Designing an antibody against a Lysinibacillus helix-turn-helix protein

The target is a DNA-binding helix-turn-helix domain-containing protein from Lysinibacillus xylanilyticus, possibly just one domain of it.

Target sequence: MVGRMNELFLKNFVLSGLIDALLFLKKLLERHTNEEQYIRKVLTLCGGNISAAAKQLNISRQSLQYHMKKLAIQKEEFI

Starting antibody Fv: VH: QVQLQESGPGLVAPSQSLSITCTVSGFSLTKYVVNWVRQPPGKGLEWLGMIWSSGTAYYNSALKSRLSISKDNSKSQVFLKMNSLHTDDTARYYCARKRRGSLDYWGQGTTVTVSS VL: DIVLTQSPASLSASVGETVTITCRASGNIKNQVAWYQQKQGKSPQLLVYYADILADGVPSRFSGSGSGTQYSLKINSLQPDDFGSYYCQHNYGRSSTFGGGTKLEIK

The predicted pose of the binder on its target:
Amino acid sequence: MVGRMNELFLKNFVLSGLIDALLFLKKLLERHTNEEQYIRKVLTLCGGNISAAAKQLNISRQSLQYHMKKLAIQKEEFI
Amino acid sequence: QVQLQESGPGLVAPSQSLSITCTVSGFSLTKYVVNWVRQPPGKGLEWLGMIWSSGTAYYNSALKSRLSISKDNSKSQVFLKMNSLHTDDTARYYCARKRRGSLDYWGQGTTVTVSS
Amino acid sequence: DIVLTQSPASLSASVGETVTITCRASGNIKNQVAWYQQKQGKSPQLLVYYADILADGVPSRFSGSGSGTQYSLKINSLQPDDFGSYYCQHNYGRSSTFGGGTKLEIK
Repeated sequence: MVGRMNELFLKNFVLSGLIDALLFLKKLLERHTNEEQYIRKVLTLCGGNISAAAKQLNISRQSLQYHMKKLAIQKEEFI
Repeated sequence: QVQLQESGPGLVAPSQSLSITCTVSGFSLTKYVVNWVRQPPGKGLEWLGMIWSSGTAYYNSALKSRLSISKDNSKSQVFLKMNSLHTDDTARYYCARKRRGSLDYWGQGTTVTVSS
Repeated sequence: DIVLTQSPASLSASVGETVTITCRASGNIKNQVAWYQQKQGKSPQLLVYYADILADGVPSRFSGSGSGTQYSLKINSLQPDDFGSYYCQHNYGRSSTFGGGTKLEIK
């Protein structure tokens, strides 16, 4: 049942899957990079005000503080 | 209106210590970061250090062993001390307020000459 | 320590020209870059912060750009008042450094 056309189809299917996986990984890496840069930009614009920055980011104050700890950021960097 | 003004000794002998006071107005040292920057005659800007609103100080690594930055929040004053002066420490010394990651207000600076 | 390499060290240009000054960091400084203008005998004045945000009152002919380790200040349509020295500064993390400066002469 598997012939030359089936082999070519399977090869193209595997290659398409690998390309899709690489594109997904690229988008995930870009999203992560964009998120840090966006957090830093909002903190800069808000002059280090955690409550104002959290509101503009549309997340809780506690969530913003969690992300800042993960990124090793302190508000004085952006005051 | 935000103002910073440096006050220093003018002339200091080599091997002695330098003390400069930055008096600020129009903002609170409990909420803002203050930086120290110097400029030797005819040369570029050199960052010396900063003091965060918390009171934690950070320094230029090349000068760290000779520098001390402190503040008195109630007097609205930031202090720079530099030990073991060389003639190369001759410069105009500035304090500046950090806001939004940059130095938006600067003092006029005070000239310190290190000479025997 | 992150070193900022600023180029050119000096630059001559005519009124009306566009010039670009560059600042290269020895490590990623996450857009934490400011640009300053200093006229002879005066304190520095902030032009740009966070790489590309114009400070209040600064003419729109000034613009900043860049990311990662490469940053630029562009001055369109040079005016006589733009003569002076220009400095980049990083404020990334718990330290700061200035670039070596660019002296801009208008001729």

The site combines a helical face, from target E36 to L45, with the C-terminal stretch from Q74 to I79. Binder residues are marked HC (heavy chain) or LC (light chain) and numbered sequentially along each chain; unmarked residues are the target's. Every structure and binding outcome here comes from computation, not experiment. Each trial is compared with the template, the best design so far.

1. What does HC K98→R + LC Y49→M + LC Y50→E do? HC K98 hydrogen-bonds to the target backbone at E76 and E77, LC Y49 rests on T44, and LC Y50 covers R40, K41 and T44 while bonding to Q37's backbone. Prediction: The variant underperforms badly in silico and cannot be placed reliably. Losing both aromatic rings may be costly, but no substitution is isolated.

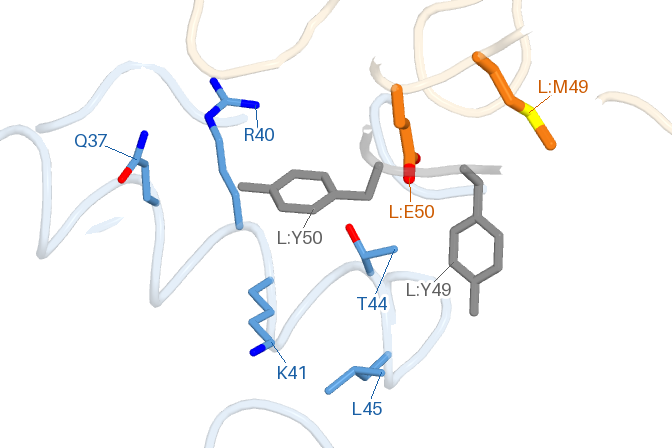
LC Y50→E and LC Y49→M near target R40, K41 and T44, with old side chains gray, new ones orange and target residues blue. Throughout, dashed lines are the polar contacts of just the one model drawn; only those that persist from model to model count as bonds in the text.

2. How does LC Q32→K fare, where the glutamine only grazes target R40, T44 and F78? Prediction: It underperforms by a wide margin in silico, leaving no dependable model. Lysine probably brings positive charge too close to R40.

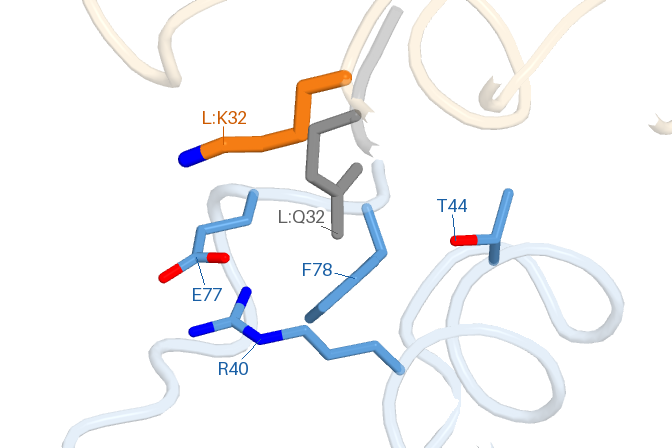
LC Q32→K beside target R40, T44 and F78.

3. What follows from HC V33→L + HC S54→A? The valine lies against target E76, which the serine merely brushes. Prediction: In silico, the pair plainly underperforms. Its placement is uncertain, so leucine's extra bulk and the lost hydroxyl both remain possible causes.

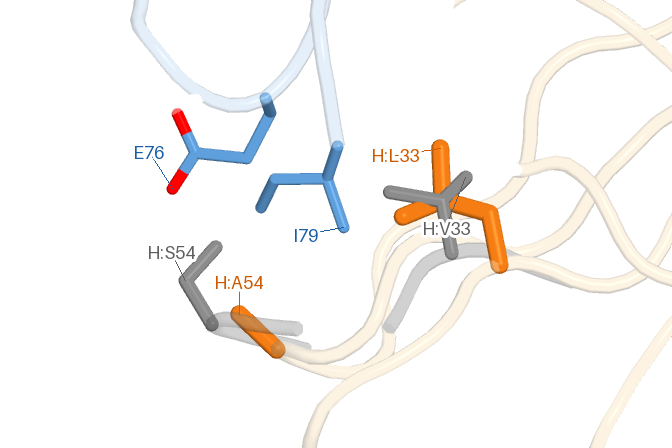
HC V33→L and HC S54→A near target E76 and I79.

4. What about LC Y49→K, at the framework tyrosine resting on target T44? Prediction: Lysine plainly underperforms in silico, with no trustworthy pose. A flexible, charged chain probably covers threonine less well than a ring does.

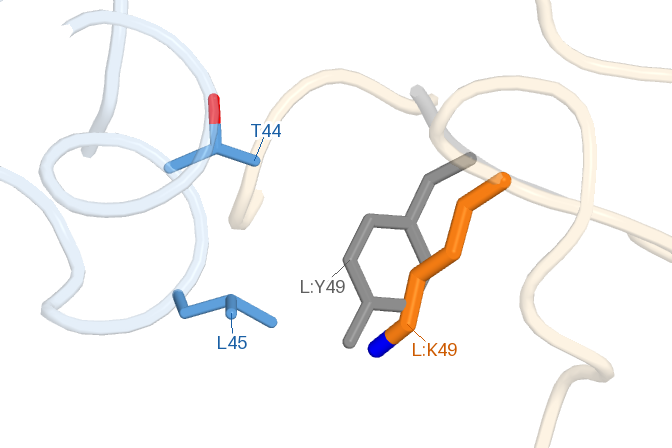
LC Y49→K beside target T44 and L45.

5. What is the effect of HC R100→D + LC G93→R? HC R100 lies along target T44, bonds to L45's backbone and pairs main chains with F78 and I79; the glycine skims E77. Prediction: This combination plainly underperforms in silico, and its orientation is unresolved. Aspartate may be too short to replace arginine, though the substitutions cannot be separated here.

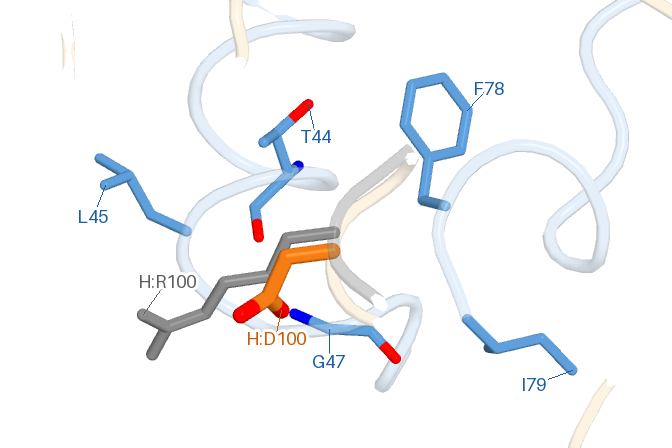
HC R100→D near target T44, L45, F78 and I79.

6. How does the interface respond to LC K30→D, where lysine forms a salt bridge with target E36? Prediction: The variant underperforms severely in silico and finds no convincing placement. Reversing the charge likely turns attraction to E36 into repulsion.

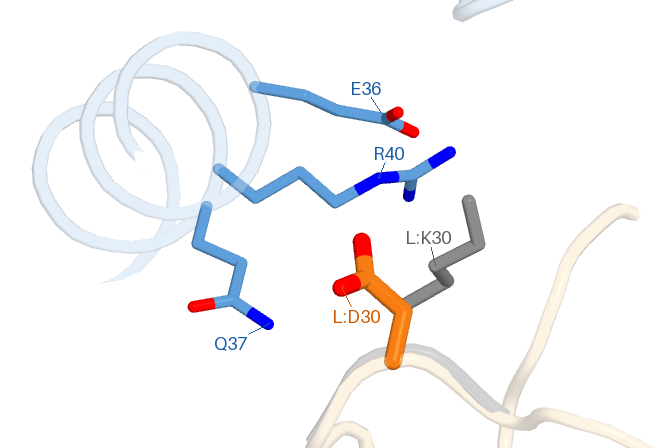
LC K30→D, laid onto the earlier design's pose, near target E36, Q37 and R40.

7. What comes of HC R100→Q + LC Y50→K + LC G93→I? The arginine and tyrosine both meet target T44, the tyrosine also covers R40 and K41, and the glycine sits lightly by E77. Prediction: Together they underperform heavily in silico, giving no reliable geometry. Lysine facing R40 and K41 is one plausible cause.

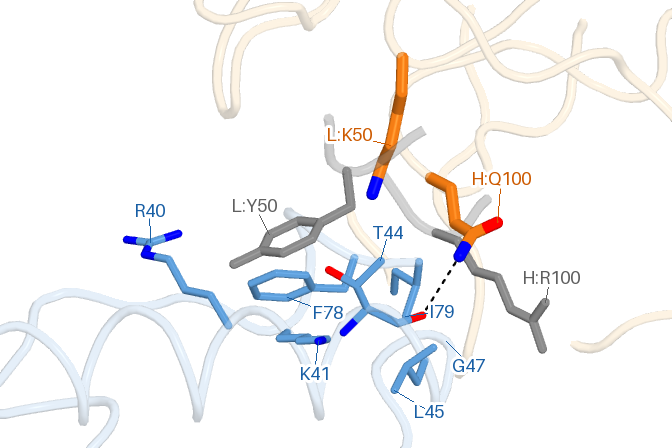
HC R100→Q and LC Y50→K near target R40, K41, T44 and L45.

8. Where does HC S53→Y + HC R100→M + LC K30→R lead? The serine hydrogen-bonds to target E76, the arginine to L45's backbone, and the lysine pairs with E36. Prediction: The trio greatly underperforms in silico, with no settled pose. Since LC position 30 stays positive, suspicion falls more on the heavy-chain substitutions.

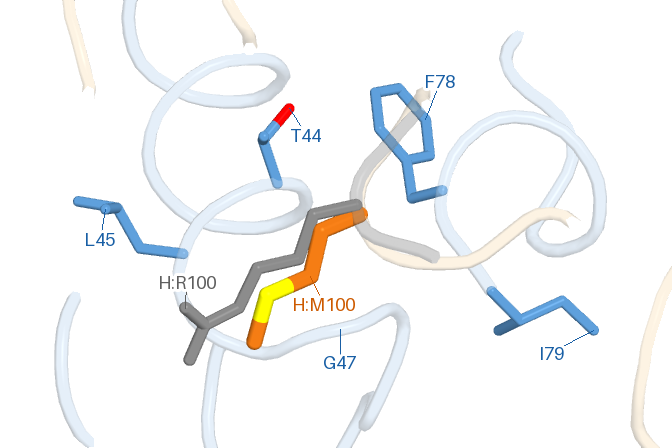
HC R100→M near target T44, L45, F78 and I79.

9. What happens with HC R99→P + HC G101→S in CDR-H3? The arginine leans on target I79, and the glycine only skirts E77, F78 and I79. Prediction: The pair plainly outperforms in silico and becomes the template. Serine hydrogen-bonds to E77's backbone, while proline makes little contact. HC V33 gains packing and a backbone bond with I79 as HC Y32 and HC R100 lose contacts there. The loop may seat the target's tail better, through either substitution or both.

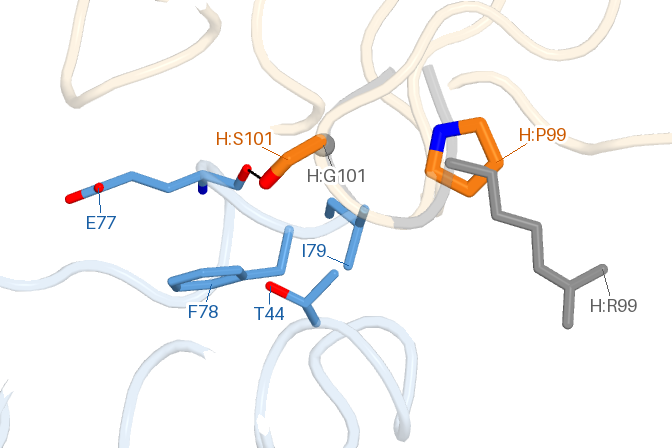
HC G101→S and HC R99→P near target E77, F78 and I79.

10. What does LC G93→R do alone, replacing the glycine that skims target E77? Prediction: It plainly outperforms in silico and is carried forward. Arginine forms a salt bridge with E36, lies against E77 and hydrogen-bonds to the backbone of L71, A72 and E77; LC R94 also reaches Q74. Linking helix and tail apparently outweighs the like charge of nearby R40. This makes HC R100→D the likelier problem in trial 5, though the template differed.

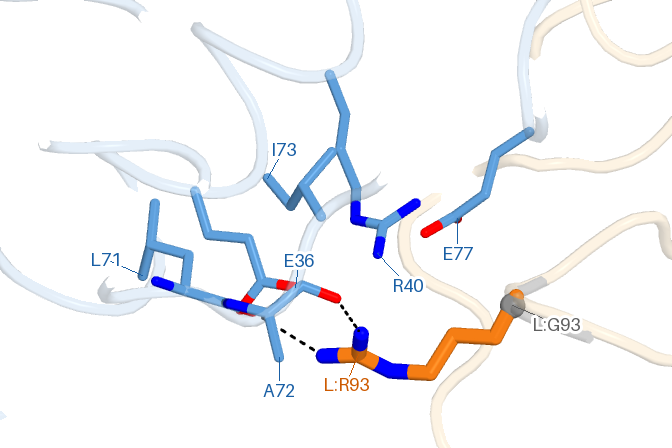
LC G93→R among target E36, R40, L71, A72 and E77.

11. How does HC S53→K + HC P99→T + LC R93→Y compare? The serine bonds to target E76, the proline grazes F78 and I79, and the arginine links E36 to the tail. Prediction: It underperforms sharply in silico. Tyrosine bonds to Q74 and meets E76 and E77, but loses the salt bridge. Lysine contacts I79 instead of E76, and threonine scarcely engages. HC V33 also releases I79, suggesting an unfavorable shift of the tail.

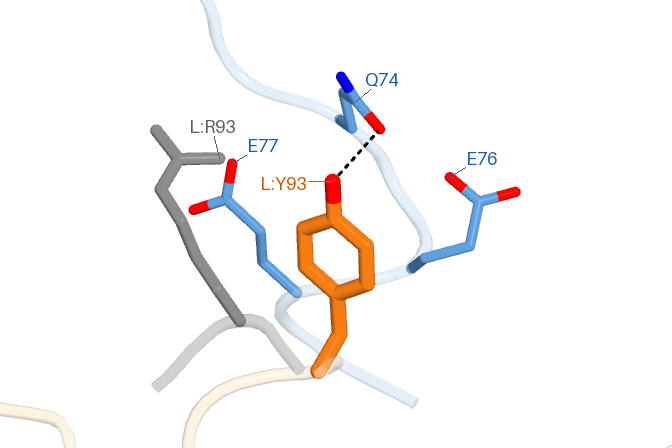
LC R93→Y near target Q74, E76 and E77, with the old binder laid onto the new pose.

12. What results from HC P99→R + HC D104→V + LC Y50→F? The proline lightly meets target F78 and I79, the aspartate has no lasting contact, and the tyrosine covers R40, K41 and T44 while bonding to Q37's backbone. Prediction: The set plainly outperforms in silico and becomes the template. Phenylalanine lies against the same helical patch, so the hydroxyl seems dispensable. HC S101 now bonds to T44 and F78's backbone, and LC N31 meets Q37. Neither new heavy-chain residue steadily touches the target, so contacts cannot explain their share.

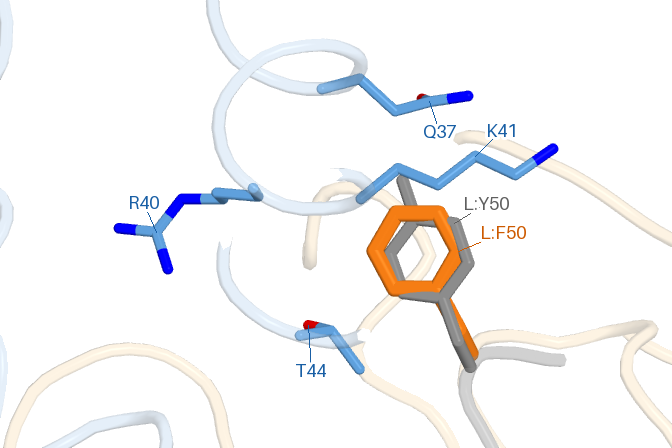
LC Y50→F against target Q37, R40, K41 and T44.

13. What about HC S101→G + LC F50→Y + LC Y92→R? The serine bonds to target T44 and F78, the phenylalanine covers the helix, and LC Y92 bonds to E36 while resting on R40. Prediction: In silico, this underperforms by a large margin. Glycine loses the T44 bond, LC Y50 regains its bond to Q37, and LC R92 confronts R40 with like charge. That repulsion is the leading suspect, since the other substitutions restore residues of earlier templates.

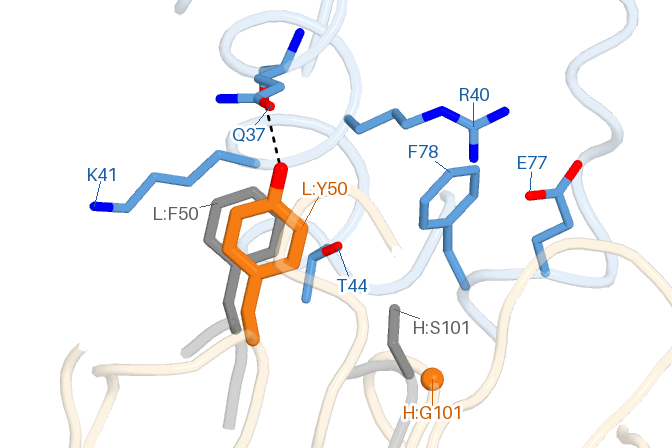
LC F50→Y and HC S101→G near target Q37, R40, T44 and F78.

14. How does HC Y32→T + LC K30→R fare? The tyrosine now only brushes target I79, while the lysine lies against R40 and forms a salt bridge with E36. Prediction: The variant roughly matches the template in silico and is not adopted. Threonine stays peripheral and arginine preserves the salt bridge, suggesting that either positive residue serves.

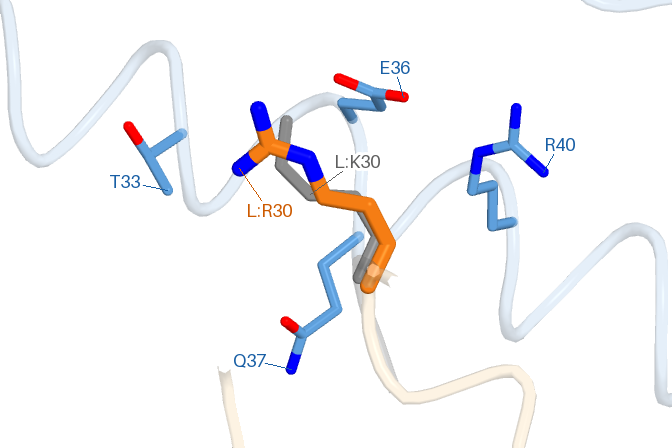
LC K30→R near target E36, Q37 and R40.

15. What follows from HC V33→T + HC S101→G + LC R93→G? The valine touches target E76 and I79, the serine bonds to T44 and F78, and the arginine links E36 to the tail. Prediction: It runs about level in silico, so the template stays. The glycines give up the T44 bond and arginine's network. However, threonine bonds to the backbone of E76 and I79, LC Q32 bonds to R40, and LC R94 forms a salt bridge with E77. These gains may offset the losses.

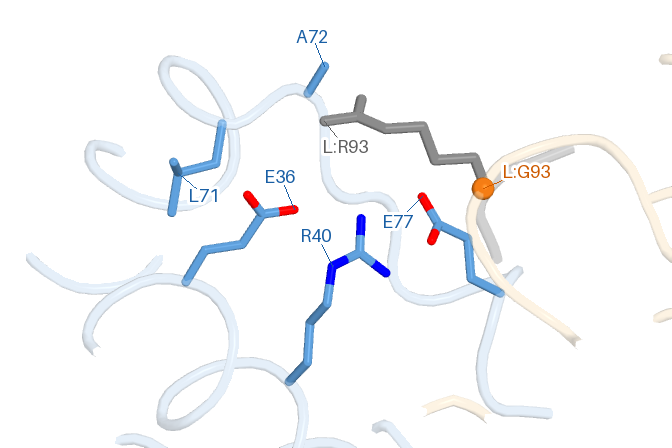
LC R93→G near target E36, R40, A72 and E77.

16. What does LC K30→N + LC F50→D do? The lysine pairs with target E36, and the ring spans Q37, R40, K41 and T44. Prediction: The pair underperforms drastically in silico. Asparagine still touches E36 but forms no salt bridge. Aspartate, like nearby LC D52, pairs with K41, yet leaves Q37 and R40 uncovered. The new charge pairs apparently cannot repay the combined losses.

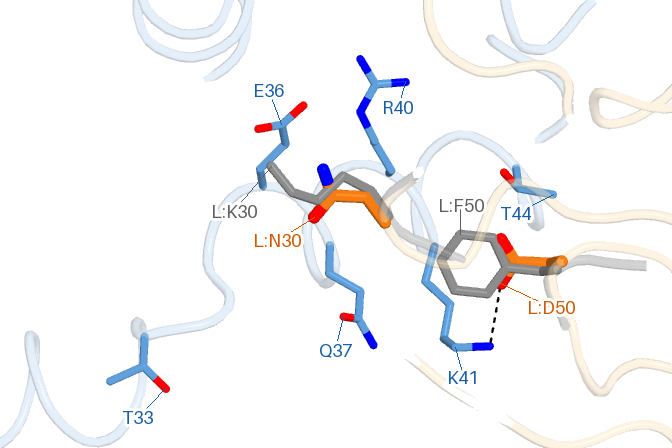
LC F50→D and LC K30→N near target E36, R40, K41 and T44.

The best design comes from trial 12 and carries HC G101→S + HC D104→V + LC Y50→F + LC G93→R. It far outperforms the start in silico, with a confidently modelled interface.

Final sequence: VH: QVQLQESGPGLVAPSQSLSITCTVSGFSLTKYVVNWVRQPPGKGLEWLGMIWSSGTAYYNSALKSRLSISKDNSKSQVFLKMNSLHTDDTARYYCARKRRSSLVYWGQGTTVTVSS VL: DIVLTQSPASLSASVGETVTITCRASGNIKNQVAWYQQKQGKSPQLLVYFADILADGVPSRFSGSGSGTQYSLKINSLQPDDFGSYYCQHNYRRSSTFGGGTKLEIK

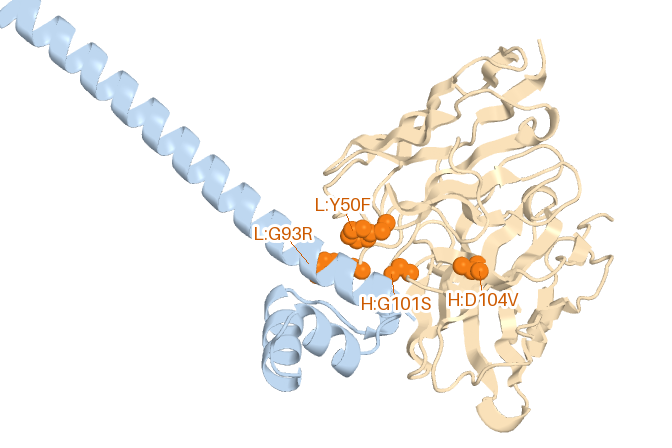
The whole final complex, with the target pale blue, the binder pale orange and side chains that differ from the start as orange spheres.

On the target's helix, the predictions favor aromatic cover: LC F50 across Q37, R40, K41 and T44, LC Y49 on T44, and LC Y92 on R40. Target E36 calls for lysine or arginine at LC position 30. LC R93 helps by linking E36 to the tail, although other contacts may compensate for it.

Along the tail, the predictions favor a compact residue at HC position 33 and hydrogen-bond donors: HC S53 for E76, and HC K98 for the backbone of E76 and E77. HC R100 and HC S101 sit at T44, the latter also pairing with F78's backbone. Every variant replacing HC R100 or HC S53 underperforms, but always alongside other substitutions.

The predictions disfavor an acid at LC position 30, lysine at LC positions 32 and 49, and, less certainly, arginine at LC position 92 or a charged residue in place of the ring at LC position 50.